A helical minibinder against a fructose phosphotransferase

The target is protein-N(pi)-phosphohistidine--D-fructose phosphotransferase from Enterobacterales, or possibly a single domain of it. The site is mostly helical, with adjoining loops, and mixes hydrophobic side chains with charged ones.

Target sequence: MDFNIVAVTACVSGVAHTYMAAERLEKVGHHEKWHLKVETQGALGVENRITAEDIARAEVVLLVTDIEIDDPHRFRGLRTIKTSIKSFLLQPQQIVEAVKSIMKKPVVYVELP

Starting binder, 73 residues: SPYRDFIESQISFGRRQLRKLKNQKKKREFTAEFNALIKKYEQNLDNEAALDQIIDQFADLLSRAMLQVHKEQ

The two are predicted to dock like this:
């Protein structure tokens, strides 16, 4: 499915995990044929910031984060899936299945285990 | 194993970060730590508790290396 997805990865002390998660999300999105944009938030600042235009096109936001992200209110009104960076990197397929499931529902927030 | 897959990703990512380092002393120091962790990983392939700890050790090392790469810009 050609889903329009935005994602944020964020961690305070794990700069490497933030970027590894972003890389893994890009790989997963490529295999799933998602139209994906990934913003990173960490000790190196915010990179690839998701714009209002990106949000207007998006159907789901993926919050792959260990901390509260910068400016979370911009995603209000989007289907939201949240998971920790470690859980995502250990079992990336869980987020893929969650995206397929949430697309069958109205706007909802789901936090993965 | 998902722990092994995770660590293999850390190793691949780490090699790319270490190649970016310009300071030769720092590069040698980070590379030595990196290789020591790879050895520890190879000695514990079937020990999930040890592998979980190694994930955290790689995370710390790679974060320090990335900050050094950024500083050198």
């Amino acid at each position: 499915m050609d889903f329009n997805i935005v994602a944020v990865t964020a961690c305070v002390s794990g700069v490497a995990h933030t970027y590894m998660a972003a890389e893994r999300l890009e790989k997963v999105g490529h295999h799933e044929k998602w139209h994906l944009k990934v913003e990173t938030q960490g000790a190196l600042g915010v990179e690839n910031r998701i714009t209002a235009e990106d949000i207007a096109r998006a159907e789901v936001v993926l919050l792959v984060t260990d901390i509260e992200i910068d400016d979370p209110h911009r995603f209000r009104g989007l289907r939201t899936i949240k998971t920790s960076i470690k859980s995502f990197l250990l079992q990336p397929q869980q987020i893929v299945e969650a995206v397929k499931s949430i697309m069958k529902k109205p706007v909802v927030y789901v936090e993965l285990p | 194993s998902p722990y092994r897959d995770f660590i293999e990703s850390q190793i691949s990512f780490g090699r790319r970060q270490l190649r970016k380092l310009k300071n030769q002393k720092k590069k040698r120091e980070f590379t030595a730590e990196f290789n020591a962790l790879i050895k520890k990983y190879e000695q514990n392939l079937d020990n999930e508790a040890a592998l979980d700890q190694i994930i955290d050790q790689f995370a710390d090392l790679l974060s320090r290396a990335m900050l050094q790469v950024h500083k050198e810009q």

On the target, a loop carrying G14 and V15 leads into a helical stretch presenting A16, H17, Y19, M20, E23 and R24. K86, L89 and L90 form another helical patch, and L44 sits in a loop. The binder meets this surface with helix 1 (contacts from P2 to R16) and helix 3 (D52 to H70). All structures and binding outcomes here are predicted, and none has been measured. Every swap is in the binder, and each step is made on, and judged against, the best design so far.

We begin with R16V/A59L. The binder's R16 forms a salt bridge with the target's E23, while A59 rests on the target's H17. The design ranks worse. Valine makes no lasting contact, whereas leucine reaches target G14 and H17, and the binder's L67 settles on target V15. Losing the charge pair may outweigh the added packing, though either swap could be at fault.

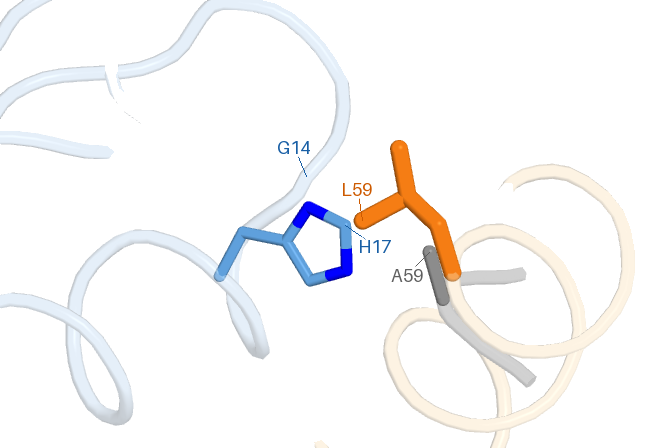
A59L beside target G14 and H17, with the old side chain in gray, the new one in orange and target residues in blue. These views use one predicted model apiece and draw its polar contacts as dashes; a bond that most other predictions lack is treated as absent in the text.

In Y3I/D56W, the tyrosine being replaced lies against the target's L90, and the aspartate pairs with its K86. The modelled interaction gets weaker. Isoleucine only grazes L90, and tryptophan gives up the salt bridge for a glancing touch on target S13. Both losses are plausible causes.

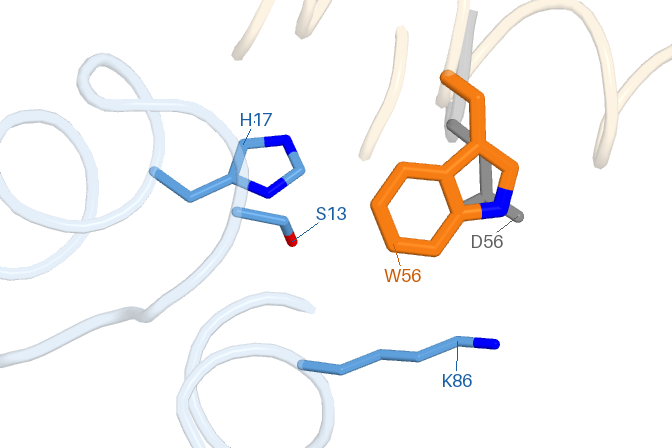
D56W with target S13, H17 and K86.

S9V replaces a helix 1 serine that hydrogen-bonds to the target's R24. By the model, this design is far less likely to bind. Valine just brushes target M20 and R24, and the neighbouring binder residue Q10 loses its hydrogen bond to target H17, although L67 picks up V15. The hydroxyl probably matters, and a β-branched side chain may also sit poorly in this helix.

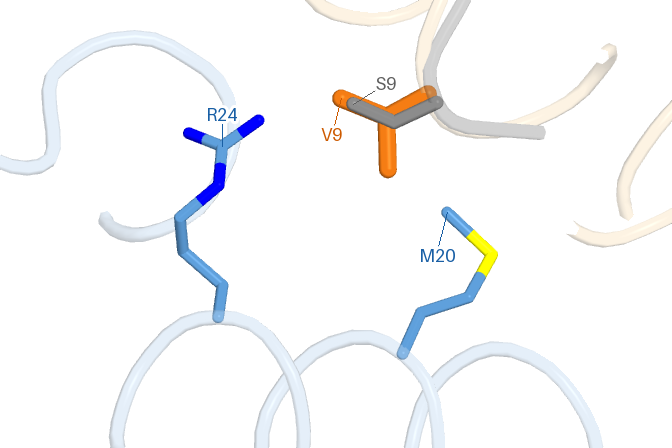
S9V with target M20 and R24.

Y3I/M66L combines the swap facing target L90 with one in helix 3, where methionine lies across the target's V15, A16 and Y19. The predicted effect is negative. Isoleucine has no steady partner, leucine keeps V15 and Y19 but misses A16, and the binder's D52 loses its salt bridge to target K86. Packing thins at both ends of the interface, so neither swap can be singled out.

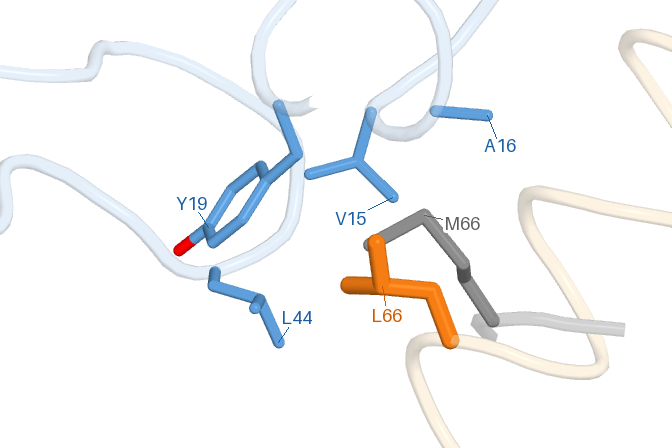
M66L with target V15, A16, Y19 and L44.

Next is D52I/L62D, at an aspartate that pairs with the target's K86 and a leucine that skims its A16. This ranks far worse. Isoleucine makes no stable contact, and the new aspartate only brushes target A16 and M20. The binder's M66 slips off A16, while L67 gains V15. The pair removes a charge that had a partner and puts one into nonpolar surroundings, and either could be costly.

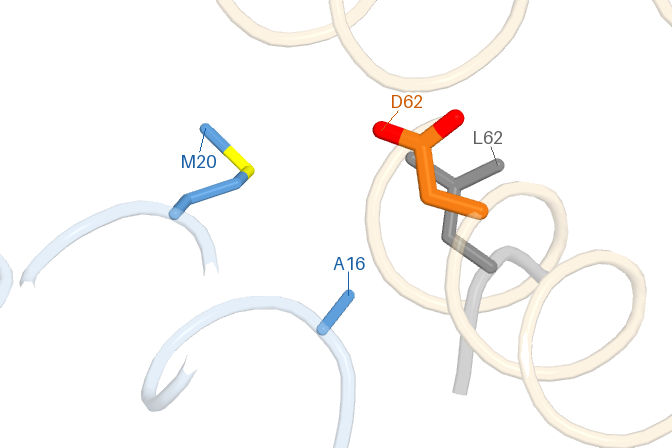
L62D with target A16 and M20.

I55L/A59M alters neighbouring turns of helix 3. I55 lightly touches the target's H17, K86 and L90, and A59 sits on H17. The modelled interaction gets much weaker. Leucine just reaches K86, and methionine lies against target H17 and M20. L67 again gains V15, but the binder's F6 and Q10 both lose H17, and its S63 loses a hydrogen bond to the V15 backbone. Extra bulk at 59 may crowd the area, though the swap at 55 could contribute.

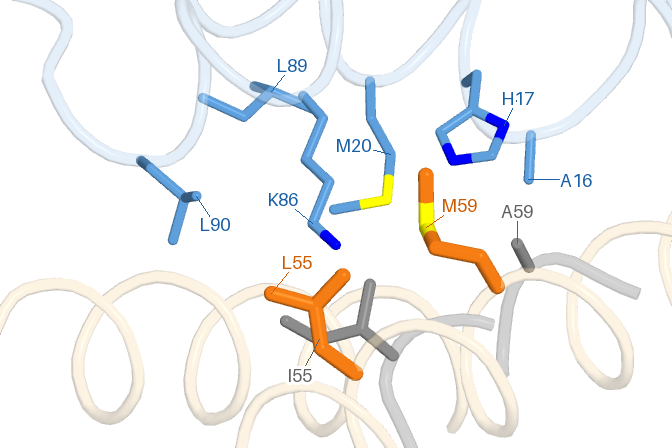
A59M and I55L with target A16, H17, M20, K86, L89 and L90.

M66F puts a ring in place of the methionine covering target V15, A16 and Y19. The design is less likely to bind, by the model. Phenylalanine retains V15 and Y19 and adds target L44, but, like leucine before it, misses A16. A flexible, unbranched chain seems to follow this surface better.

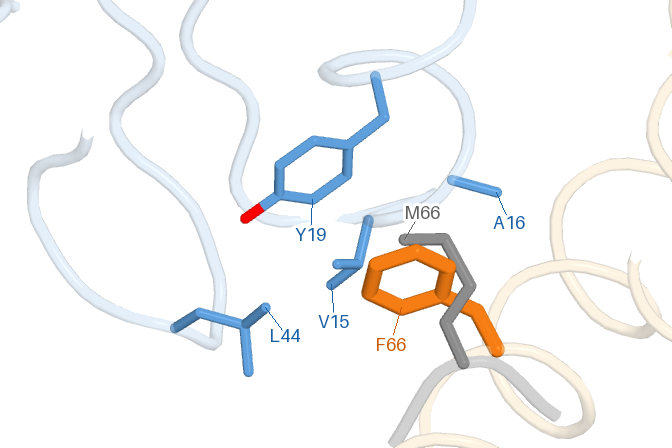
M66F with target V15, A16, Y19 and L44.

F13L takes out a helix 1 ring that spreads over the target's A16, Y19, M20 and E23. It ranks worse. Leucine holds only A16 and M20, and the binder's L62 closes onto A16. A broad aromatic face probably covers this part of the target helix better.

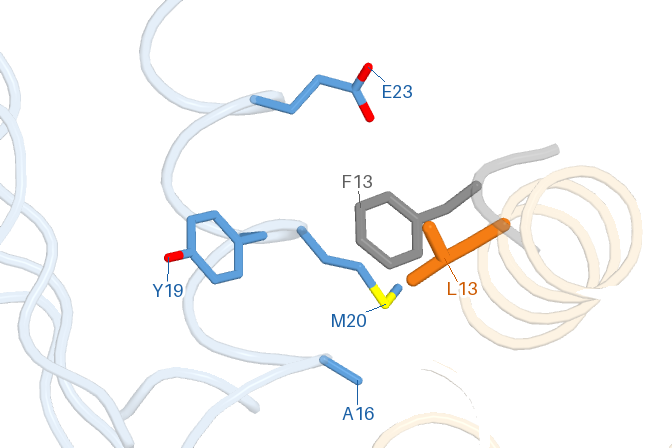
F13L with target A16, Y19, M20 and E23.

F6Y adds a hydroxyl to the ring that nestles among target H17, K86, L89 and L90. The ranking is essentially unchanged. Tyrosine keeps the packing on K86, L89 and L90 and hydrogen-bonds to H17, while the binder's Q10 loses its own bond to that histidine. It looks like an even exchange, and the phenylalanine stays.

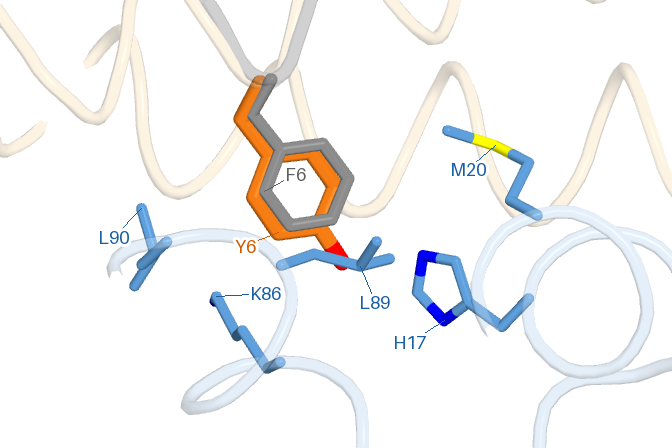
F6Y with target H17, M20, K86, L89 and L90.

R16N changes only the binder arginine that pairs with the target's E23. The predicted effect is negative. Asparagine, short and neutral, finds no regular partner, just as valine found none. Polarity alone seems insufficient, and the position likely needs arginine's reach and positive charge.

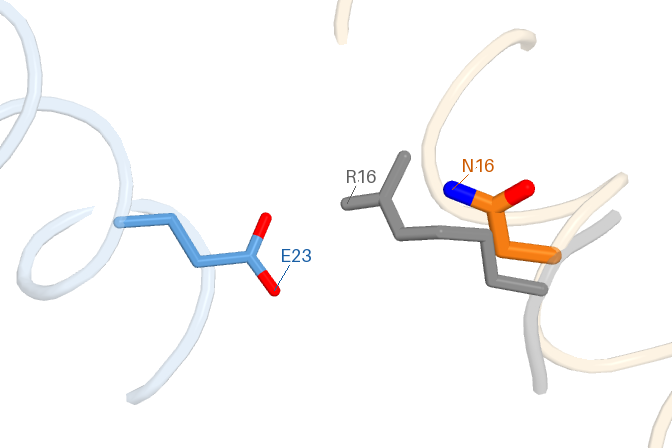
R16N with target E23.

F13Y/S63D touches both interface helices. The phenylalanine covers target A16, Y19, M20 and E23, and the serine hydrogen-bonds to the backbone of target V15 and A16. The modelled interaction gets stronger, and this becomes the best design so far. Tyrosine lies on M20 and E23 only. Aspartate hydrogen-bonds to target S13 and the A16 backbone and leans on V15, while the binder's Q10 loses its bond to H17. A carboxylate should suit the start of a target helix, where backbone NH groups are exposed, but the credit cannot be divided between the swaps.

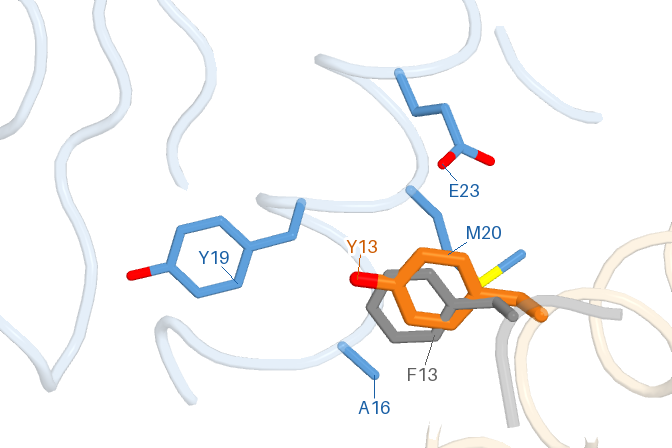
F13Y with target A16, Y19, M20 and E23.

With both swaps carried forward, D63Q replaces the new aspartate that engages target S13, V15 and A16. The design is much less likely to bind, by the model. No reliable bound arrangement emerges, so there are no contacts to read. Since both serine and aspartate fit here, glutamine may simply be too long, and it also gives up the charge.

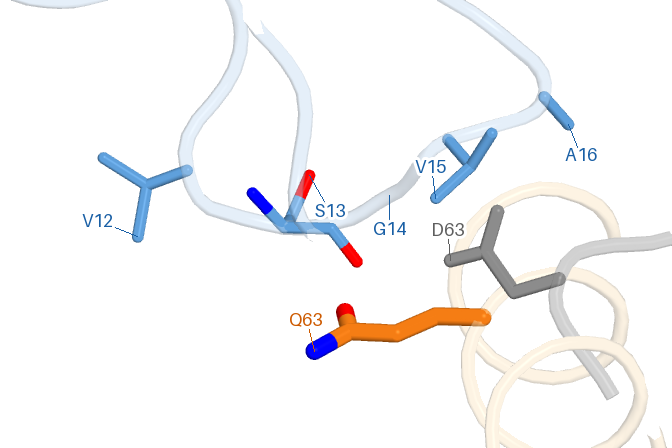
D63Q with target V12, S13, G14, V15 and A16.

Q10S/L62V shortens a glutamine that rests on the target's M20 and a leucine that now rests on its A16. The result ranks worse. Serine scarcely reaches M20, while valine still contacts A16. The lost packing at 10 is the visible change, but valine's weaker preference for helices could also count.

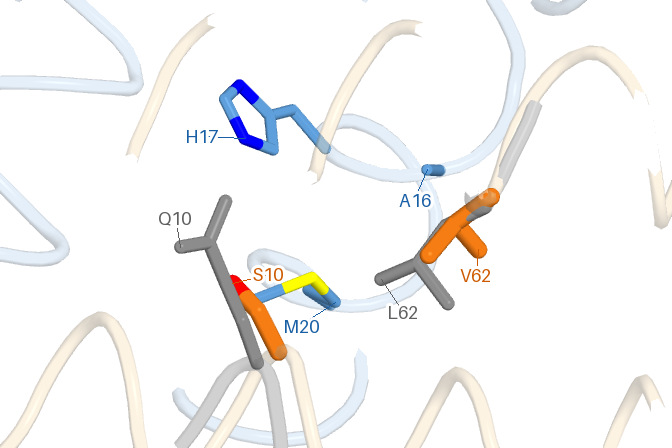
L62V and Q10S with target A16, H17 and M20.

A59L returns, this time alone, at the alanine facing target H17. The modelled interaction gets weaker. Leucine touches the same histidine and gains nothing else. Together with the earlier leucine and methionine designs, this suggests that the space suits a small side chain.

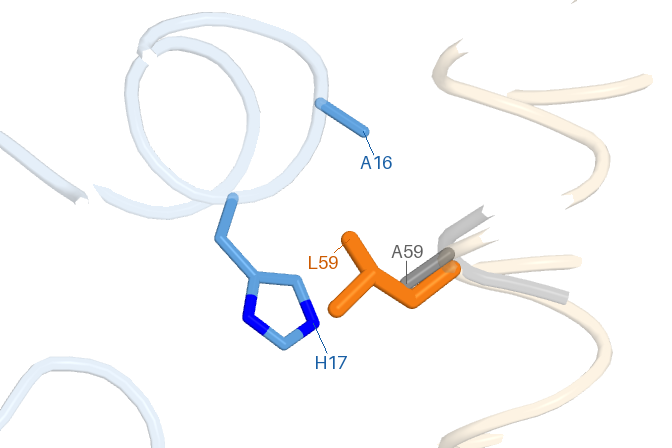
A59L with target A16 and H17.

I55N changes a helix 3 isoleucine that has no persistent target contact in the best design so far. The predicted effect is strongly negative. Asparagine has none either, so the contacts do not explain the drop. Perhaps isoleucine supports the binder's own hydrophobic packing, which a polar residue with a poor helix preference would unsettle.

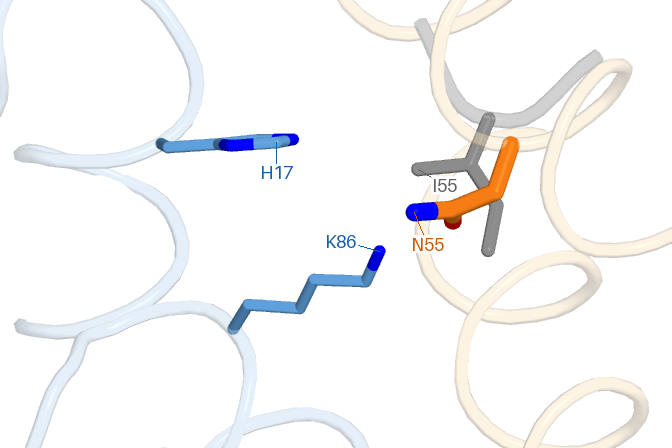
I55N with target H17 and K86.

F6L trims the ring that lies against the target's H17, K86, L89 and L90. By the model, the design is more likely to bind, and the swap is kept. Leucine contacts only L89 and L90, but the binder's Q10 regains its hydrogen bond to H17. The binder's D63 also shifts, giving up target S13 to touch G14 and hydrogen-bond to the V15 backbone. A smaller hydrophobe may let both helices seat better than either ring allows.

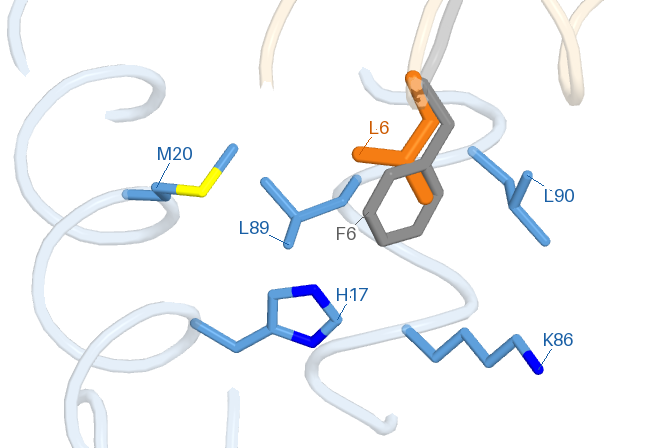
F6L with target H17, M20, K86, L89 and L90.

Q10E turns the glutamine that hydrogen-bonds to target H17 and rests on M20 into an acid of nearly the same shape. It ranks better and becomes the best design so far. Glutamate makes the same contacts, so the gain probably comes from charge. A carboxylate is a stronger hydrogen-bond acceptor than an amide, and would be especially favourable if the histidine is protonated.

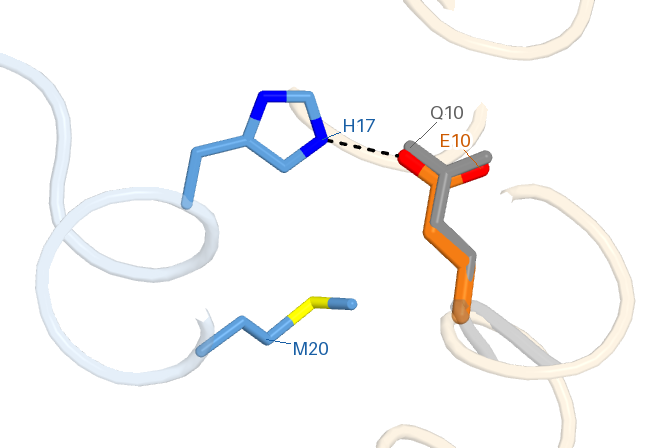
Q10E with target H17 and M20.

L62Y enlarges the leucine sitting on the target's A16. The modelled interaction gets far weaker. Tyrosine hardly meets A16, and the disturbance spreads: the binder's S9 loses target R24, its Y13 loses E23, and its D63 leaves G14 and returns to S13. The ring is probably too bulky and shifts the binder on the site.

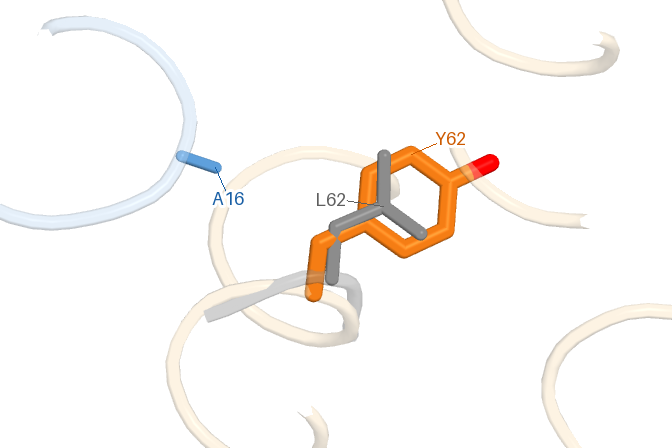
L62Y with target A16.

The best design overall carries F6L/Q10E/F13Y/S63D. It ranks far better than the start, and its interface is predicted with confidence.

Final sequence: SPYRDLIESEISYGRRQLRKLKNQKKKREFTAEFNALIKKYEQNLDNEAALDQIIDQFADLLDRAMLQVHKEQ

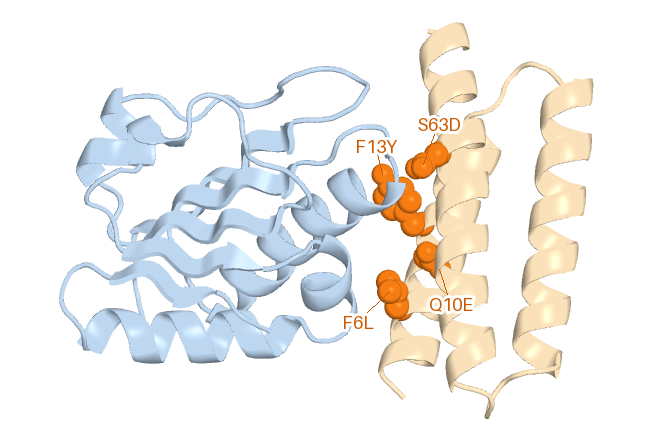
The final complex, with the target in pale blue, the binder in pale orange and the side chains changed by F6L/Q10E/F13Y/S63D as orange spheres.

For this target, the predictions favor a close-fitting hydrophobic surface with well-placed polar anchors. On binder helix 1, they favor serine at 9 for target R24, glutamate at 10 for H17 and M20, an aromatic ring at 13 over M20 and E23, and arginine at 16 to pair with E23. Leucine is preferred to a ring at 6, where it faces the target's L89 and L90, with the binder's P2 and Y3 also covering L90.

On binder helix 3, they favor a short hydrogen-bond acceptor at 63, aspartate in the best design, against the backbone of target V15 and A16. Around it belong alanine at 59 against H17, leucine at 62 against A16, and methionine at 66 across V15, A16 and Y19, with the binder's L67 and H70 resting on target V15 and L44. The aspartates at 52 and 56 that pair with target K86 look worth keeping, although each was changed only alongside another swap.

The predictions argue against extra bulk at binder positions 59, 62 and 63, a ring at 66, and giving up the polar partners of target R24 and E23. They also argue against a polar replacement for the binder's I55, which matters in the model even without a steady hold on the target.